The target is a DWNN domain-containing protein from jawed vertebrates (Gnathostomata).

Target sequence: MAHIHYKFSSKLSYDTVVFDGPNISLTDLKKQIMGREKLRAGDCDLQIINAQTKEEFTEDGGHIPKGSSVIVRRIPLIGVKSSSNSRFVDRQNANVLGFFL

Starting minibinder sequence: SILERIKSLDALEDYAWKLFRENEGGEEISREYIFRVADRAIRLYRRSTEPEAAREFRNVLLWLIRIASESGRDDDARFLYRLLRRVLSQ

Folding the sequences together gives this model.
Amino acid sequence: MAHIHYKFSSKLSYDTVVFDGPNISLTDLKKQIMGREKLRAGDCDLQIINAQTKEEFTEDGGHIPKGSSVIVRRIPLIGVKSSSNSRFVDRQNANVLGFFL
Amino acid sequence: SILERIKSLDALEDYAWKLFRENEGGEEISREYIFRVADRAIRLYRRSTEPEAAREFRNVLLWLIRIASESGRDDDARFLYRLLRRVLSQ
């Protein structure tokens, strides 16, 4: 059994995600964390940061090795675009920010 | 009150998300309370020296905007968005 330890930045202690194999994809890690925390994909995305190096895991970064510790933040969805993380773009058709401009 | 005990933007971000969850579950979050949370966020942001403060402040206000918008209070949501941009540009 392989483990990833995660903590939301406002919390004091880590929780654990369990999986098989030497690493887990970023997408699968987010799905497992969101399921454990009862977060809906329609409400937010997650930012995942390596707790030791402080570098953010991105889709380009591939898989997270077993035994990693990560810091997690919720990113409210605002309907952004093109590859950017958490950008508050106001021009999306269905996105909330475009509505407000 | 719970709001007055929150001393950091990090904790306030978590609280704002909880308010959003309550609103989705049918709890009505008053207009006045939404703006009290926004005011608290501004005060904490102006005093913060942490590198993540702007992101945390933005996320708090985005949760409040989601609550206002999903409650049909589009004028309040627009005001909160302008407030967000004004504070971050200072």

Every structure here is computed, as is each verdict on whether a change strengthens, weakens or maintains binding; nothing is measured.

## Round 1

What happens when the binder takes Glu24→Asn and Ser69→Trp together? Predicted affinity is far lower, and no reliable complex emerges. Glu24, in helix 1, forms a salt bridge with the target's Arg40 that neutral asparagine cannot make. Position 69, in helix 3, has no steady contact and may lack room for tryptophan. Either could be responsible, and the starting design remains the incumbent.

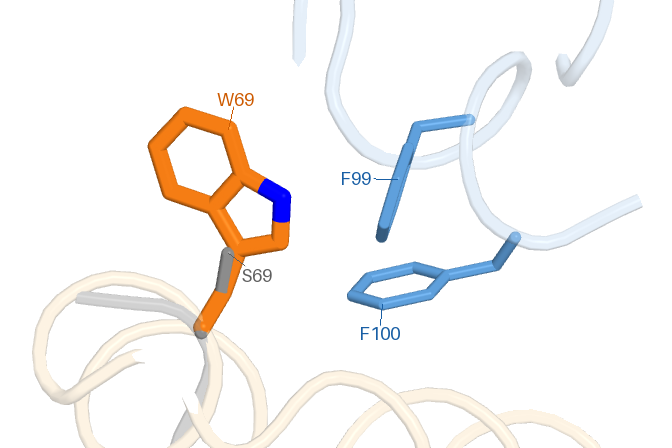
Ser69→Trp, laid onto the earlier pose near target Phe99 and Phe100, with the old side chain gray, the new one orange and target residues blue. Each close-up shows one of several predicted models, with close polar atoms joined by dashes; only those that persist from model to model count as bonds in the text.

## Round 2

How does Asp74→Asn, in helix 4, fare? Predicted affinity is about the same. The aspartate has no lasting contact and the asparagine only grazes the target's Phe88, so the charge seems unimportant. The incumbent stays.

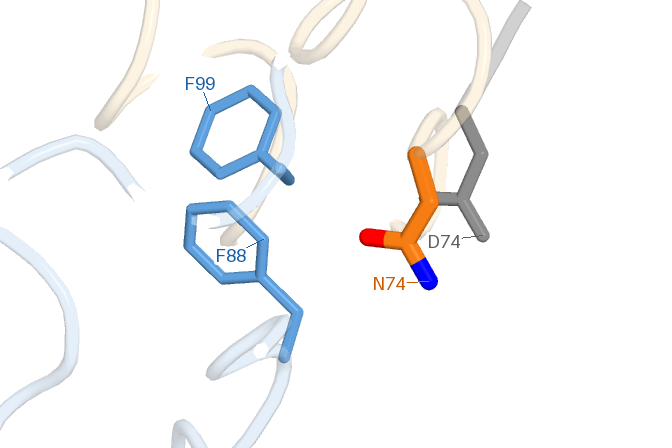
Asp74→Asn with target Phe88 and Phe99.

## Round 3

What about Asp10→His with Glu56→Gln? The pair gives far lower predicted affinity and is dropped. Asp10, in helix 1, hydrogen-bonds to the target's Ser9 and rests against Ser9 and Ser10, while Glu56, in helix 3, pairs with the target's Arg73. The variant has no dependable pose, but losing two acids facing a basic patch is a plausible cause.

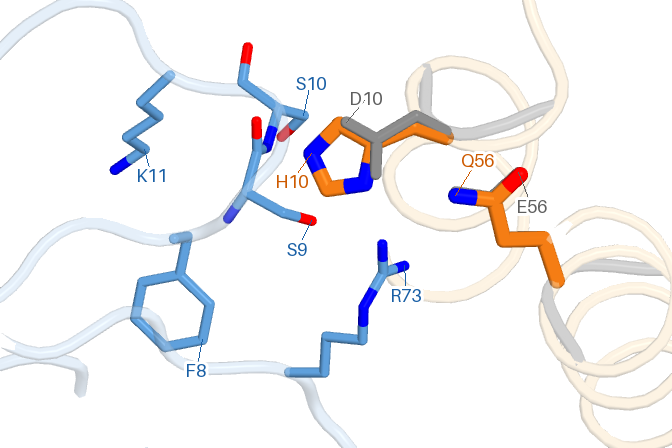
Asp10→His and Glu56→Gln, laid onto the earlier pose near target Ser9, Ser10 and Arg73.

## Round 4

What does Arg66→Tyr do in helix 3? Predicted affinity ends up far lower, with no convincing placement of the binder. Arg66 holds the target's Asp43 by both a salt bridge and a hydrogen bond to its backbone. An uncharged ring probably cannot replace that grip, and arginine stays.

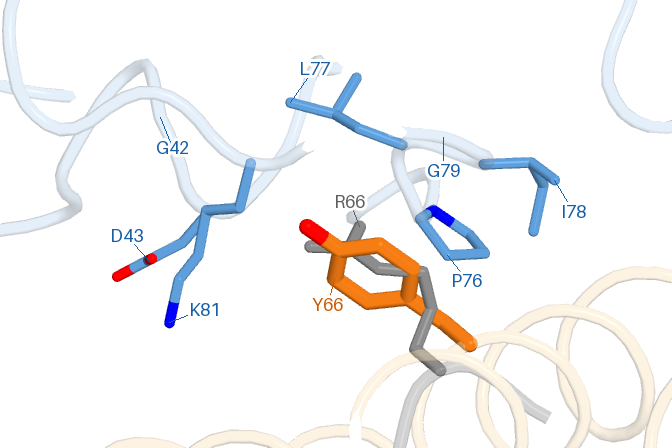
Arg66→Tyr with target Asp43, Pro76, Leu77 and Ile78.

## Round 5

How does the complex respond to Glu52→Arg, also in helix 3? Predicted affinity is lower. Glutamate lies against the target's Arg73, whereas arginine brings a second positive charge close to it, and the pose shifts. Repulsion is the likely explanation, and the change is discarded.

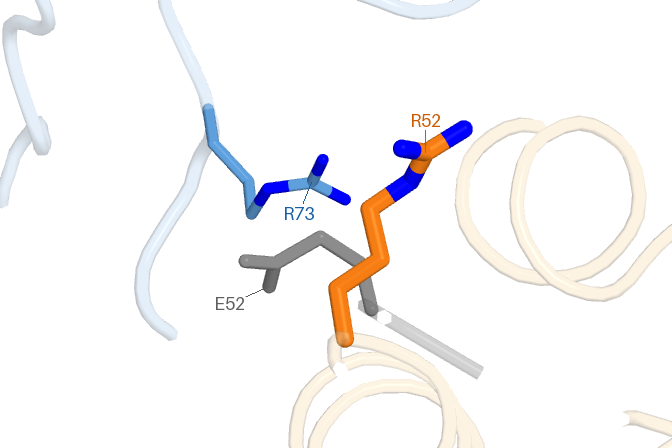
Glu52→Arg with target Arg73.

## Round 6

What follows from Asp10→Glu and Phe20→Tyr, both in helix 1? Together they leave predicted affinity lower and the pose uncertain, so the incumbent holds. Lengthening Asp10 could disturb its hydrogen bond to the target's Ser9, and a hydroxyl on Phe20 could crowd the target's Asp43, against which the ring sits. This round cannot separate the two.

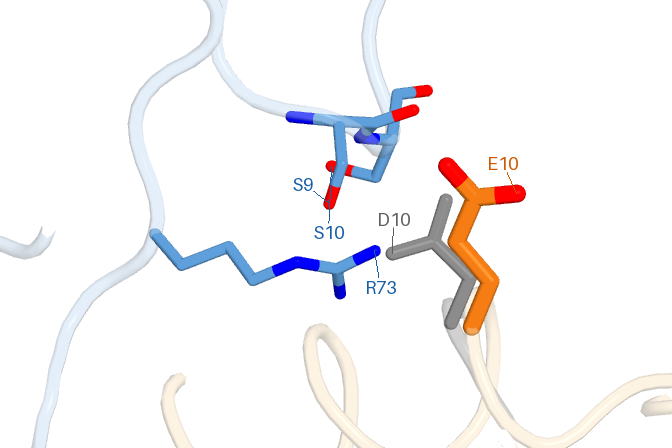
Asp10→Glu with target Ser9, Ser10 and Arg73.

## Round 7

Where does Asp74→Glu lead? Predicted affinity hardly moves, although the pose does. Glutamate reaches just far enough to brush the target's Phe100, where aspartate had no steady partner. This peripheral position again seems tolerant, and the starting design is retained.

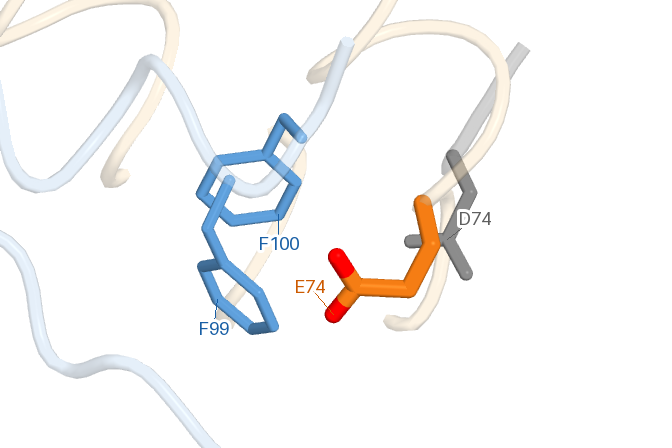
Asp74→Glu with target Phe99 and Phe100.

## Round 8

What comes of Glu32→Arg with Ser69→Gln? Predicted affinity is higher, and this variant becomes the incumbent. Position 32, in helix 2, makes no steady contact before or after. Gln69, longer than serine, lightly touches the target's Ile78, Val80 and Phe100. Such faint contacts explain little, and neither change can be credited alone.

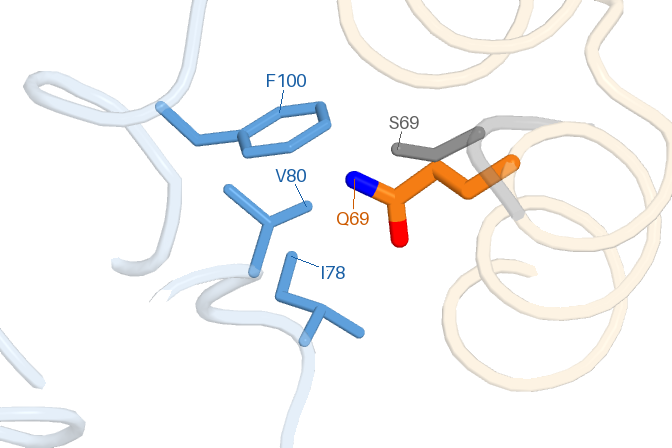
Ser69→Gln with target Ile78, Val80 and Phe100.

## Round 9

What is the effect of Glu24→Gln? Predicted affinity is essentially unchanged, so Glu24 stays. The salt bridge to the target's Arg40 gives way to a hydrogen bond with its Asp43, which may compensate. Elsewhere, the binder's Ile65 gains packing against target Ile78, while its Asp10 and Glu13 lose salt bridges to target Arg73.

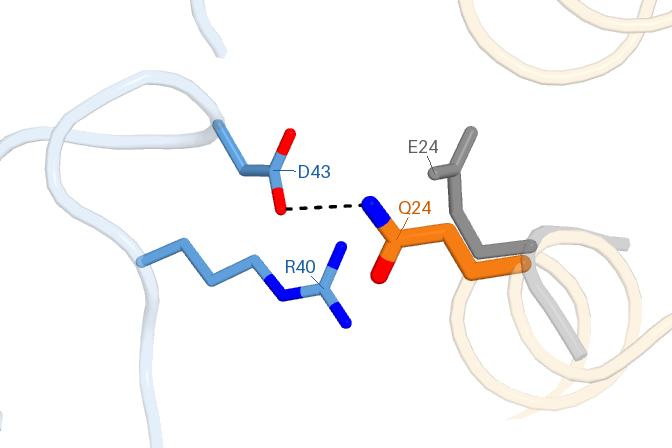
Glu24→Gln with target Arg40 and Asp43.

## Round 10

How does Leu62→Gly, in helix 3, turn out? It yields higher predicted affinity and is carried forward. Leucine presses against the target's Pro76 and Ile78, which glycine scarcely reaches. However, the binder's Ile65 now packs against that Ile78, and its Arg55 gains a salt bridge to the target's Glu56. Glycine usually destabilizes helices, but here removing bulk may let neighbouring residues settle better.

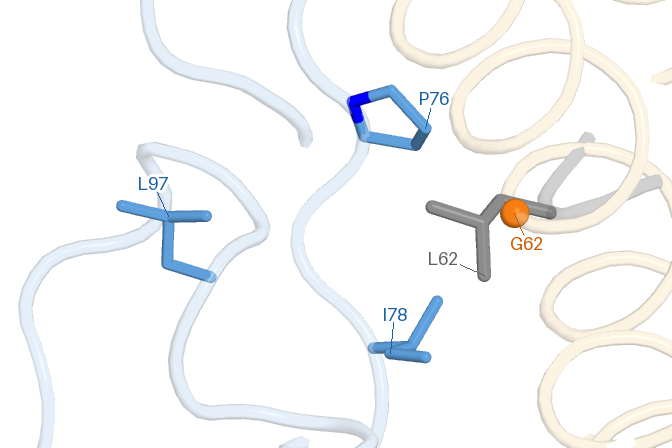
Leu62→Gly with target Pro76, Ile78 and Leu97.

## Round 11

What if Asp10→Ser is combined with Glu24→Trp? Predicted affinity is far lower, no trustworthy pose is found, and both are rejected. Asp10 hydrogen-bonds to the target's Ser9 and the backbone of Ser10, which a shorter serine may not reach. Tryptophan gives up the salt bridge to target Arg40 and puts a large ring at a charged site. Either may contribute.

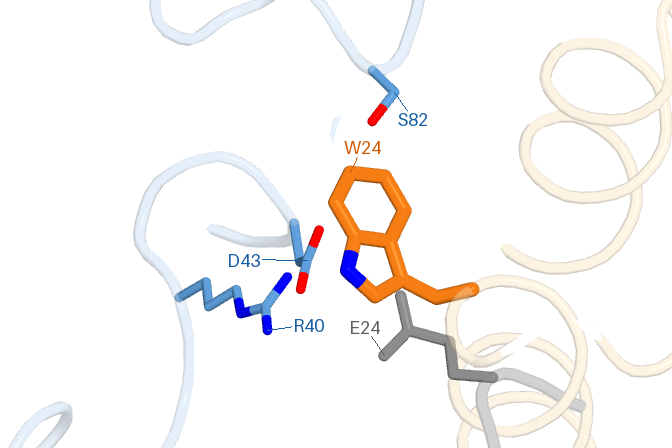
Glu24→Trp with target Arg40, Asp43 and Ser82.

## Round 12

How do Glu4→Asp and Gly62→Leu compare with the incumbent? Their predicted affinity is lower, and neither is kept. Position 4, in a loop, has no steady contact with either acid. Leucine restores fuller packing on the target's Pro76 and Ile78, yet round 10 makes it the likelier cause of the loss. More contact at one residue need not improve the overall fit.

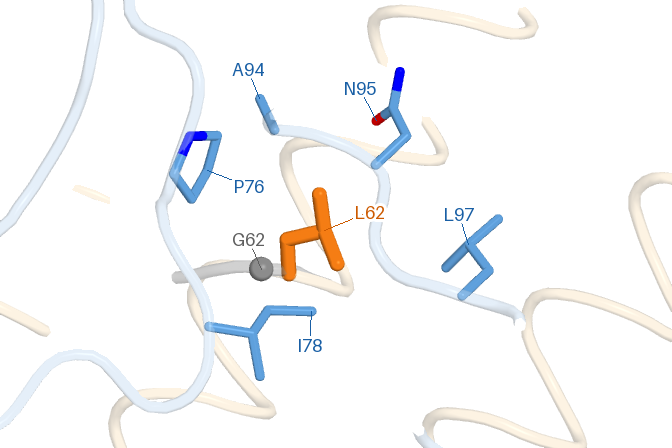
Gly62→Leu with target Pro76, Ile78 and Leu97.

## Round 13

What results from Asp10→Glu with Gln69→Ser? Predicted affinity stays about level, and the incumbent stands. Glu10 keeps the hydrogen bond to the target's Ser9 but loses Ser10, and Ser69 gives up light contact with target Ile78 and Gly79. The binder's Arg55 gains a hydrogen bond to target Gln47, while Arg66 loses its bond to the target's Asp43 backbone. Glu10 is tolerated here, which casts suspicion on Phe20→Tyr in round 6, though the background differs.

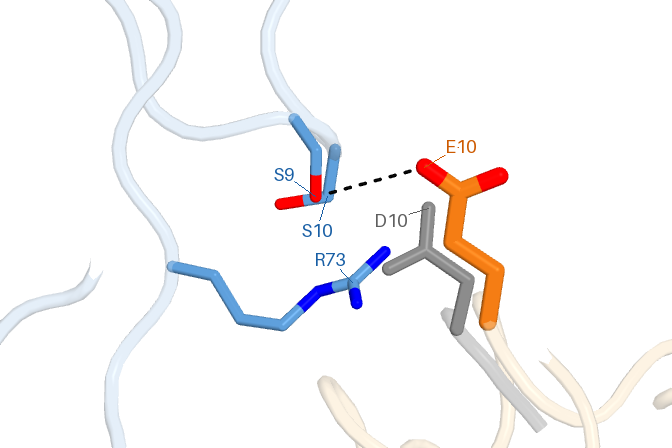
Asp10→Glu with target Ser9, Ser10 and Arg73.

## Round 14

And Asp10→Thr with Arg85→Leu? There is little difference in predicted affinity, so neither is adopted. Threonine still rests on the target's Ser9 but lacks aspartate's hydrogen bonds, and position 85, in helix 4, has no steady contact either way. Asp10's charge and bonds therefore look dispensable, pointing tentatively to the accompanying changes in rounds 3 and 11.

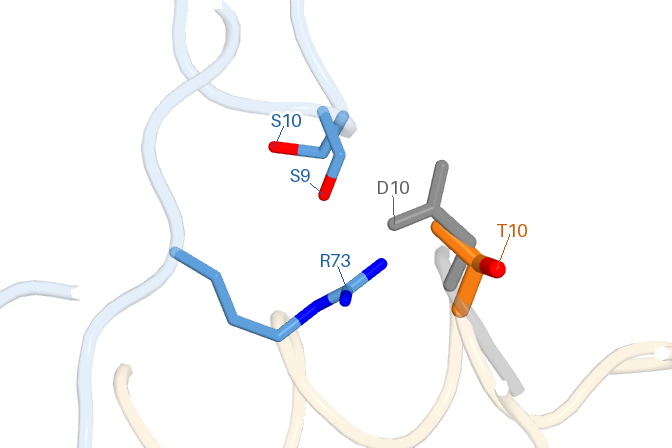
Asp10→Thr with target Ser9, Ser10 and Arg73.

## Round 15

What does Glu13→Pro bring? Far lower predicted affinity, with no credible pose. Glu13 forms a salt bridge with the target's Arg73. Proline removes the charge and, lacking a backbone amide hydrogen, probably distorts helix 1 as well. Glutamate stays.

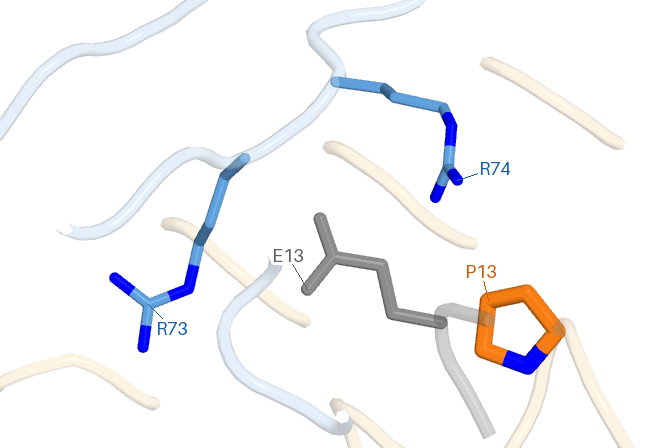
Glu13→Pro, laid onto the earlier pose near target Arg73 and Arg74.

## Round 16

How do Trp63→Leu and Arg66→Leu perform in helix 3? Predicted affinity is far lower and the binder finds no reliable position, so both are set aside. Trp63 spans the target's Cys44, Arg74 and Pro76, a surface leucine is probably too small to cover. Arg66 pairs with target Asp43, hydrogen-bonds to the backbone of Asp43 and Leu77, and lies against Ile78. Leucine can make none of those polar links, though only position 66 has been tested alone.

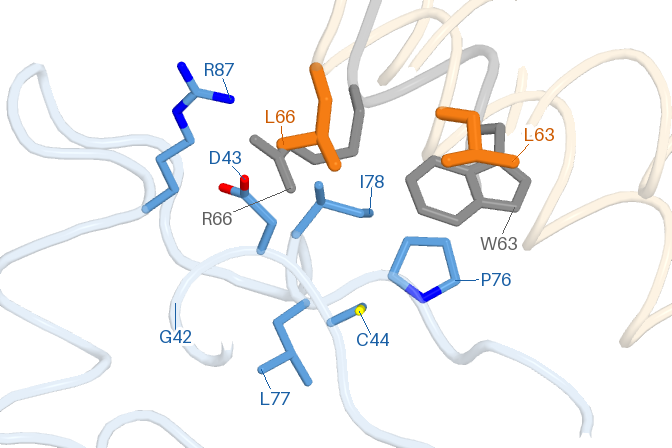
Trp63→Leu and Arg66→Leu with target Asp43, Cys44, Pro76, Leu77 and Ile78.

## Round 17

What happens with Arg55→Gln and Asp74→His? Predicted affinity is higher, and both changes enter the incumbent. Arg55, in helix 3, packs against the target's Gln47 and pairs with its Glu56, but sits close to its positive Arg73. Gln55 only skims target Gln47 and Ile75, and His74, like aspartate, has no steady contact. The pose shifts: the binder's Glu13 switches from target Arg73 to Arg74, and Asp10 loses its hydrogen bond to target Ser9. Relief of repulsion may outweigh the lost bonds, but neither change is isolated.

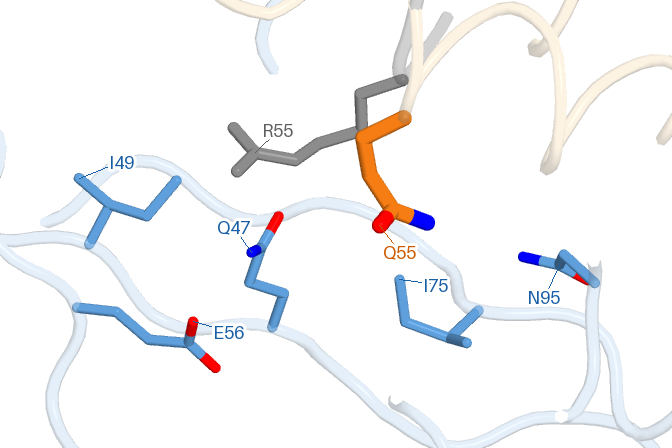
Arg55→Gln with target Gln47, Glu56 and Ile75.

## What the predictions favor

The best design carries Glu32→Arg, Arg55→Gln, Leu62→Gly, Ser69→Gln and Asp74→His. Its predicted affinity is far higher than the starting design's, and its interface is modelled with confidence.

Final sequence: SILERIKSLDALEDYAWKLFRENEGGEEISRRYIFRVADRAIRLYRRSTEPEAAQEFRNVLGWLIRIAQESGRHDDARFLYRLLRRVLSQ

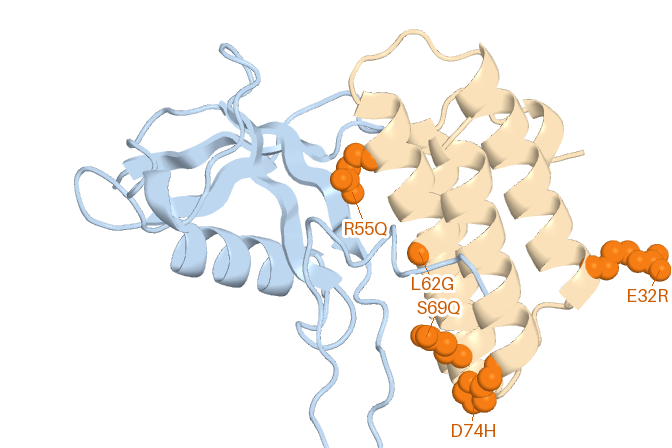
The final complex, with the target pale blue, the binder pale orange and side chains that differ from the start as orange spheres.

The predictions favor acids facing the target's arginines: binder Glu13 and Asp14 at Arg74, and Glu52 and Glu56 at Arg73. Binder position 24 accepts glutamate for target Arg40 or glutamine for target Asp43. The clearest need for positive charge is the binder's Arg66, which holds Asp43 and the nearby target backbone.

Large nonpolar side chains supply the packing, though their individual worth is untested. The binder's Trp17 covers target Leu39 and Arg74, Phe20 meets Asp43, Trp63 covers Cys44, Arg74 and Pro76, and Ile65 meets Ile78. Binder Tyr81 and Leu84 lie against target Phe99, and Asn59 adds a hydrogen bond to the backbone of target Arg74.

Binder position 62 does better with glycine than leucine, while positions 10 and 74 allow some variety. The predictions argue against positive charge beside the target's Arg73, proline at binder position 13 and replacing Arg66, and, less certainly, against tryptophan at binder position 24 or 69.